The binder covers a mixed surface on a putative phage metallopeptidase domain-containing protein from Thermoprotei. Strands carrying arginines and aromatic side chains lie beside a largely hydrophobic patch of helix and loop, and a minibinder of three helices rests across them. All structures and outcomes here are computed, and none has been tested in the laboratory.

Target sequence: MIKYVRSRDGEDLLRDIVIILGLDYINLDRVRVVYSYGAKSKAIARIWAVPKIVIETFNLEPLYVIELVSERFDRLSNEDKIKVMIHEILHIPYKFSGGLRAHGRKVNSREVNKLYKKYIKLKEKRI

Starting binder, the first baseline: MSSAEFLDLAADLIEADESGAMGREFFSLMDRAQANAGKGDPELDAELSRSFDDLYRRFEEAMQ

The first candidate, M1L+D12N+Y56Q, is expected to be a much weaker binder. In the baseline, the binder's Asp12 in helix 1 forms salt bridges with the target's Arg6 and Arg8, Tyr56 in helix 3 lies against the target's Phe58, and Met1 grazes the target's Leu60. The candidate has no reliable pose, so the lost charge and the lost ring are only suspects.

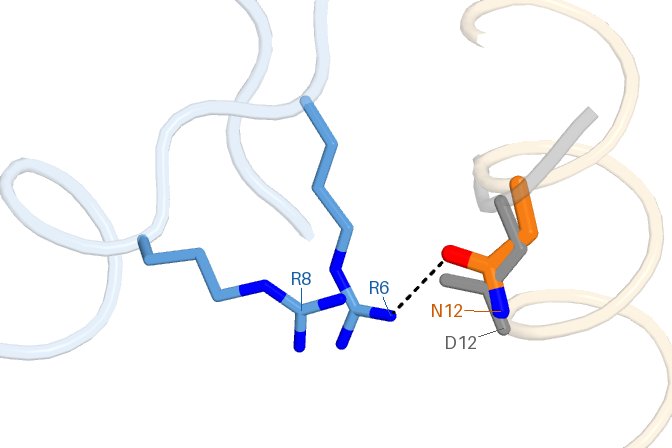
D12N beside the target's Arg6 and Arg8, with old side chains gray, new ones orange and target residues blue in the close-ups. Each close-up shows one of several predicted models, with close polar atoms joined by dashes; a bond that most other predictions lack is treated as absent in the text.

E15A+R24Q+Y56F is predicted to diminish binding sharply. It removes the carboxylate that pairs with the target's Arg8, the hydroxyl of the binder's Tyr56, and a helix 2 arginine that rests on the target's Met1 and Ile2 and hydrogen-bonds to the Ile2 backbone. With the placement again uncertain, no single mutation can be blamed.

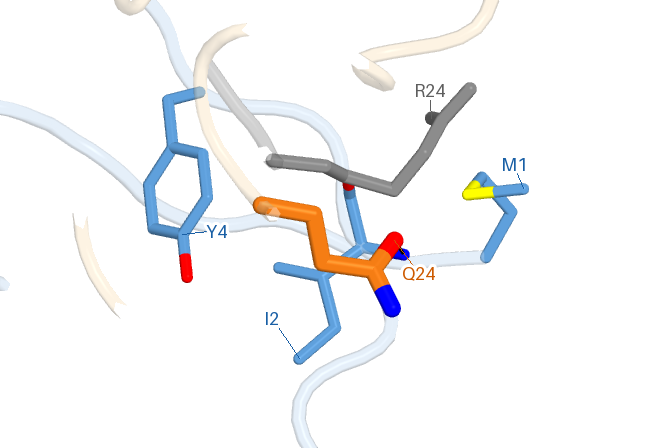
R24Q with the target's Met1, Ile2 and Tyr4.

S2R+D31K+S49T is expected to reduce affinity greatly. The binder's position 2 still only brushes the target. In helix 2, Lys31 stays on the target's Trp48 but cannot pair with Arg46 as aspartate does, while in helix 3, Thr49 touches the target's Thr57 without serine's hydrogen bond. The binder's Asp8 and Asp12 also release the target's Arg6, and its Tyr56 leaves Phe58, suggesting a widespread disturbance.

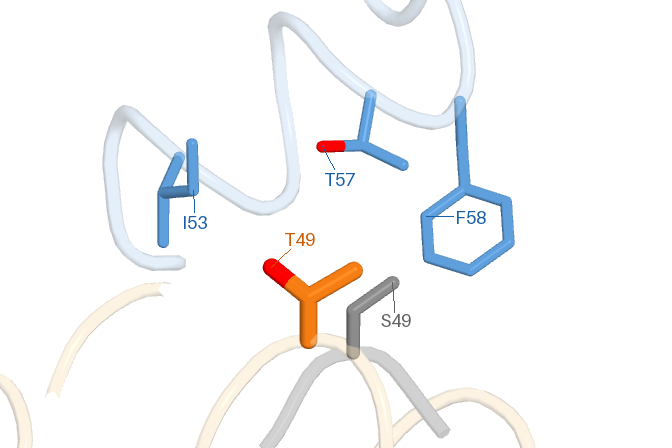
S49T with the target's Ile53, Thr57 and Phe58.

A11M is expected to enhance affinity. From helix 1, alanine reaches only the target's Arg6, whereas methionine extends to Arg32 and Val34 too. Arginine has a hydrocarbon stem beneath its charged tip, and a flexible nonpolar chain probably fills the space along these stems. Although the binder's Asp12 loses its bridge to the target's Arg6 and its Ser3 leaves Arg30, this candidate becomes the baseline.

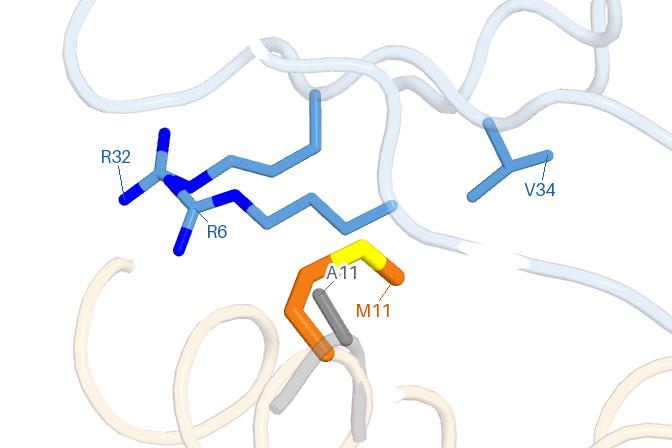
A11M with the target's Arg6, Arg32 and Val34.

With G20K, predicted binding is essentially unchanged. The new loop lysine leans on the target's Lys3, which glycine hardly reaches, and the binder's Glu15 gains contact with the target's Arg6. However, the binder's Glu18 loses a backbone hydrogen bond to Lys3. These changes may cancel, and the mutation is left behind.

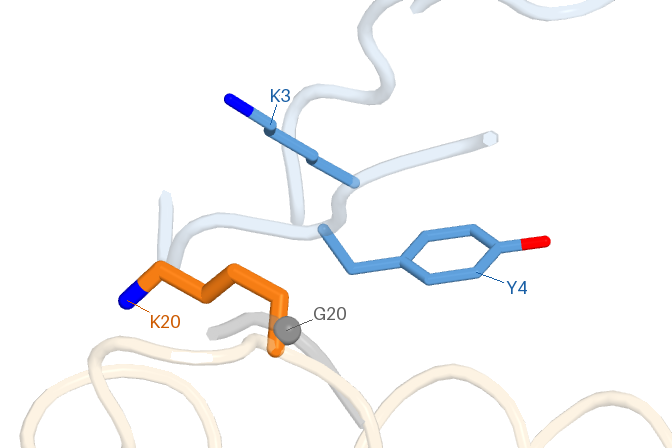
G20K with the target's Lys3 and Tyr4.

E15D+D53Q is expected to be a stronger binder. At the end of helix 1, the shorter Asp15 gives up glutamate's salt bridge with the target's Arg8, instead settling against Arg6 and hydrogen-bonding to its backbone. In helix 3, Gln53 rests on the target's Thr57, which aspartate only skims. The binder's Asp12 regains its bridge to Arg6, while its Ile14 leaves the target's Val5. Either mutation could be responsible, and both enter the baseline.

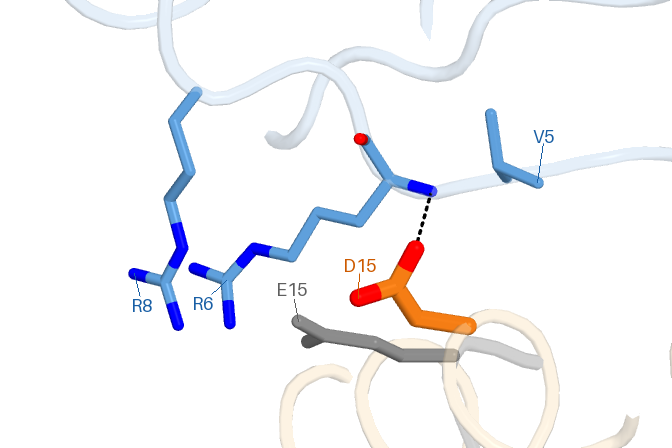
E15D with the target's Val5, Arg6 and Arg8.

D31R is expected to leave affinity about where it is. The salt bridge to the target's Arg46 disappears, and the new arginine lies on the target's Trp48, a ring well suited to a cationic neighbor. The bridge thus seems replaceable, and its loss alone is unlikely to explain the earlier candidate containing D31K. The baseline keeps Asp31.

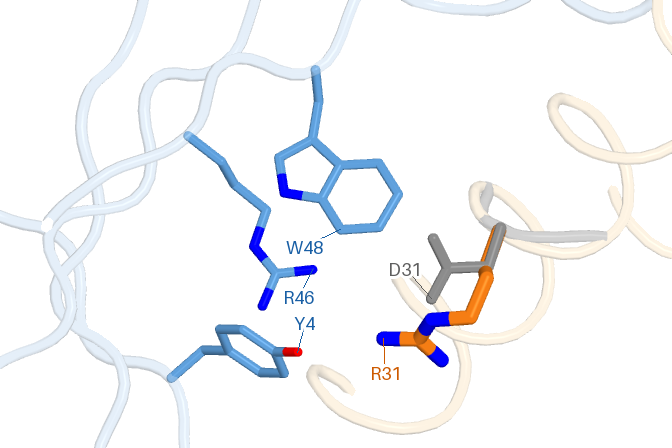
D31R with the target's Tyr4, Arg46 and Trp48.

A21E makes no appreciable difference to predicted binding. This helix 2 alanine has no lasting contact, and glutamate only grazes the target's Met1, as befits a position on the rim. The baseline stands.

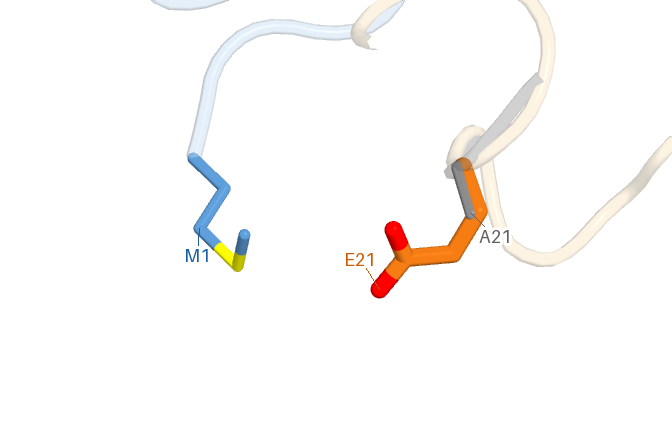
A21E with the target's Met1.

L7Q is predicted to diminish binding severely. The helix 1 leucine nestles among the target's Arg30, Arg32 and Leu63. Glutamine still touches Arg32 and Leu63 and hydrogen-bonds to the backbones of Arg30 and Tyr64, while the binder's Gln53 gains contact with the target's Phe58. Burying an amide means stripping away its water, and the new bonds apparently fail to repay that cost or replace leucine's hydrophobic fit.

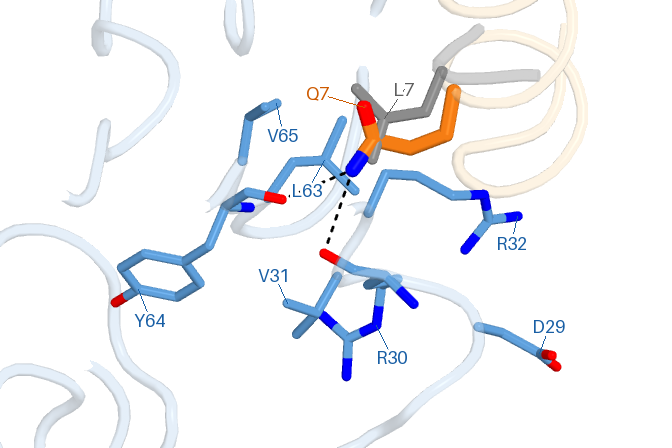
L7Q with the target's Asp29, Arg30, Val31, Arg32, Leu63, Tyr64 and Val65.

For A4D, the expected affinity is much the same. The helix 1 alanine skims the target's Asp29 and Arg32, and aspartate adds only a glancing approach to Arg30. No salt bridge forms despite the nearby arginines, and the mutation is not kept.

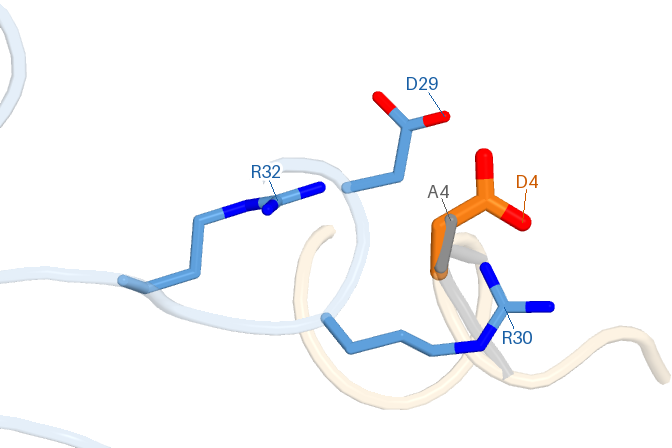
A4D with the target's Asp29, Arg30 and Arg32.

D15W+F27L+D45V is expected to be a far weaker binder. In the baseline, Asp15 bonds to the backbone of the target's Arg6, Phe27 in helix 2 sits among the target's Tyr4, Val34, Trp48 and Val65, and Asp45 in helix 3 meets the target's Ile53. Tryptophan might crowd its site or leucine underfill the aromatic pocket, but there is no dependable pose to judge from.

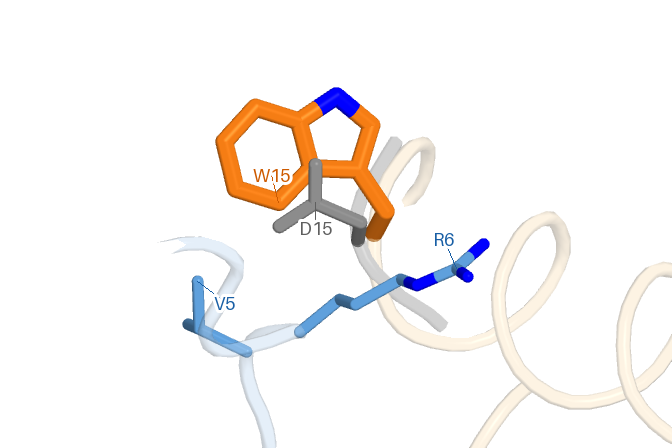
D15W with the target's Val5 and Arg6.

A large drop in affinity is predicted for S2Y+D31L+F52Y, which cannot be placed with confidence. Ser2 is peripheral, and Asp31 has already yielded to arginine without harm, though leucine may behave differently. The binder's Phe52, in helix 3, lies on the target's Val54 and Phe58, where an added hydroxyl could be hard to accommodate.

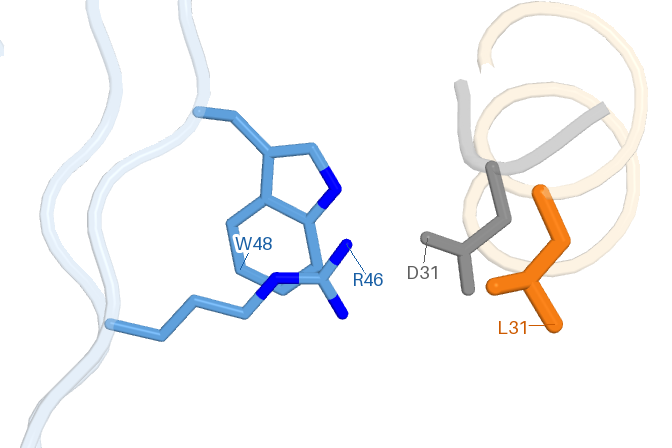
D31L, laid onto the earlier design's pose, with the target's Arg46 and Trp48.

D15G+F52H is expected to reduce affinity substantially. Gly15 loses aspartate's hold on the target's Arg6, and the smaller, more polar His52 keeps the target's Val54 but not Phe58. The binder's Asp45 and Ser49 leave the target's Ile53 and Thr57, suggesting that helix 3 loosens. Helix 1 gains contacts with the target's Asp29, Leu60 and Val65 while losing Val34, evidently without making up the difference.

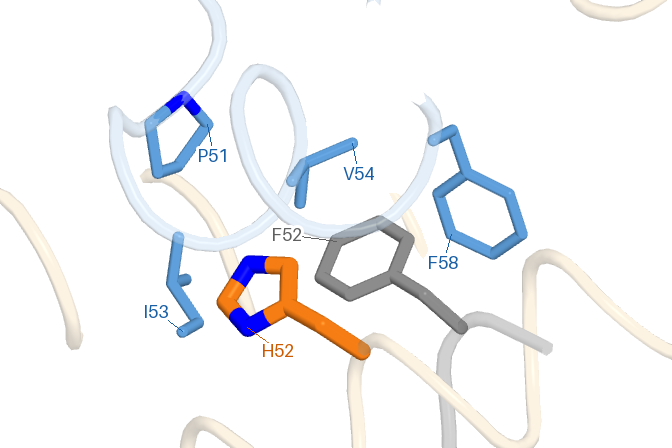
F52H with the target's Pro51, Ile53, Val54 and Phe58.

R24K+Q34L is predicted to bind about as well as the baseline. Lys24 keeps the target's Met1 but loses arginine's contact and hydrogen bond with Ile2. Farther along helix 2, Leu34 settles on the target's Trp48 and Pro51, where glutamine only brushes Ala49 and Pro51. A gain may offset a loss, or both may be minor; neither mutation is retained.

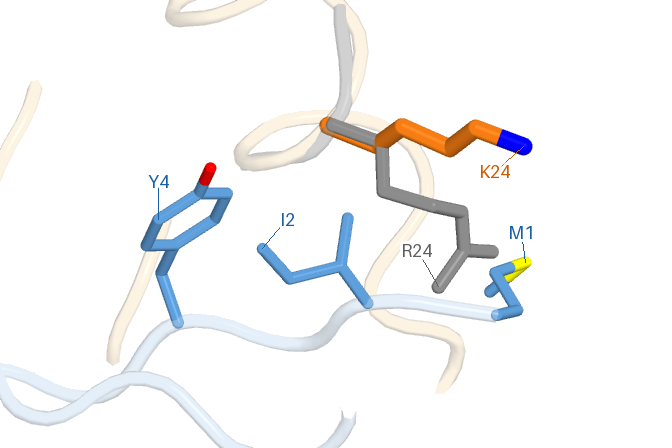
R24K with the target's Met1, Ile2 and Tyr4.

F6Y+G23M+F27I is expected to be a much weaker binder. It adds a hydroxyl to the helix 1 ring that rests on the target's Val54, Phe58, Leu60 and Leu63, introduces bulk beside the target's Tyr4, and takes the binder's ring away from the target's Trp48. Any of these could disturb the fit, and no convincing pose emerges to distinguish them.

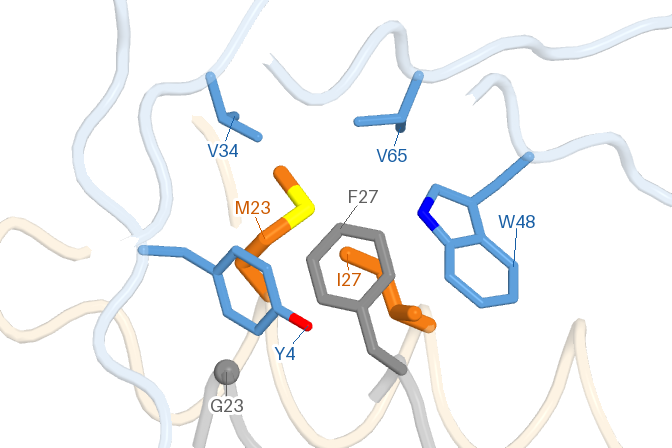
F27I and G23M with the target's Tyr4, Val34, Trp48 and Val65.

M1P+D8M is predicted to diminish binding markedly. Pro1 gains contact with the target's Phe58, but Met8 finds no steady partner where the helix 1 aspartate bridges the target's Arg6 and Arg32. The binder's Met11 slips from Arg6 and Val34 toward Val65, and its Phe6 leaves the target's Leu63, although Leu7 and Gln53 pick up contacts. The missing carboxylate is a plausible cause, but it is not tested alone.

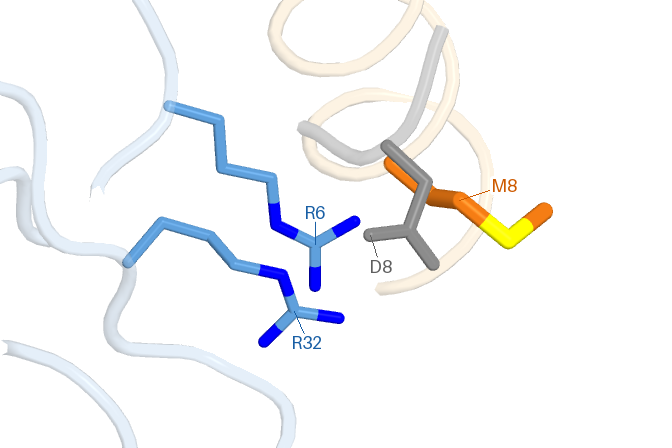
D8M with the target's Arg6 and Arg32.

A21E+G38P+M63A is expected to enhance affinity and becomes the baseline. Glu21 again grazes the target's Met1, while the binder's positions 38 in helix 2 and 63 in helix 3 stay clear of the target. The binder's Met11 trades the target's Val34 for Val65, and its Leu7 leaves Arg30. These contacts do not explain the gain. Since A21E alone is neutral, the other mutations probably contribute, perhaps through the binder's own fold.

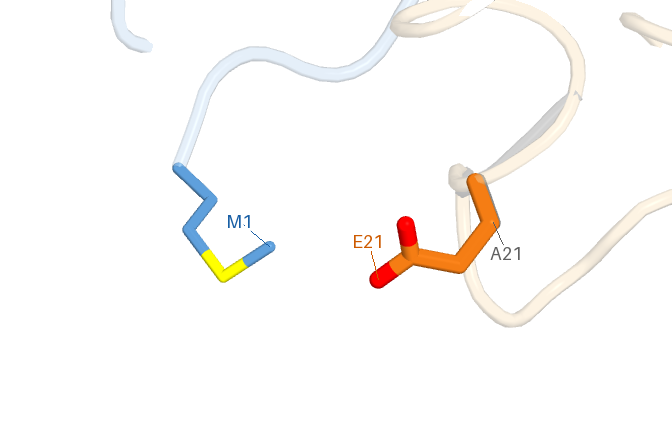
A21E with the target's Met1.

The best design overall is therefore A11M+E15D+A21E+G38P+D53Q+M63A, which has a confidently modelled interface and is expected to be a far stronger binder than the starting design.

Final sequence: MSSAEFLDLAMDLIDADESGEMGREFFSLMDRAQANAPKGDPELDAELSRSFQDLYRRFEEAAQ

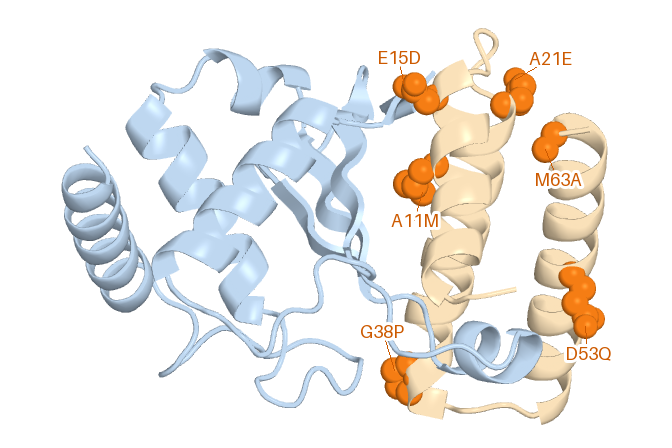
The final complex, with the target pale blue, the binder pale orange and side chains that differ from the start as orange spheres.

Against this target, the predictions favor nonpolar packing bordered by acidic side chains. The clearest evidence is in the binder's helix 1: leucine rather than glutamine at position 7, and methionine rather than alanine at 11, along the target's arginine stems. Combined mutations give less direct support for phenylalanine at 6 and 52 on the target's Val54 and Phe58, and at 27 among its Tyr4, Val34, Trp48 and Val65. With the same caution, the predictions favor aspartates at 8 and 12 facing the target's Arg6, Arg8 and Arg32, aspartate at 15 by the Arg6 backbone, and Ser49, Gln53 and Tyr56 along the target's Thr57 and Phe58.

The binder's positions 4, 20, 21 and 31 tolerate the charged replacements tried singly. What the predictions discourage is making the hydrophobic anchors polar or smaller, or removing the acids that face the arginine cluster, and a new hydrogen bond is no assurance that such a trade will pay.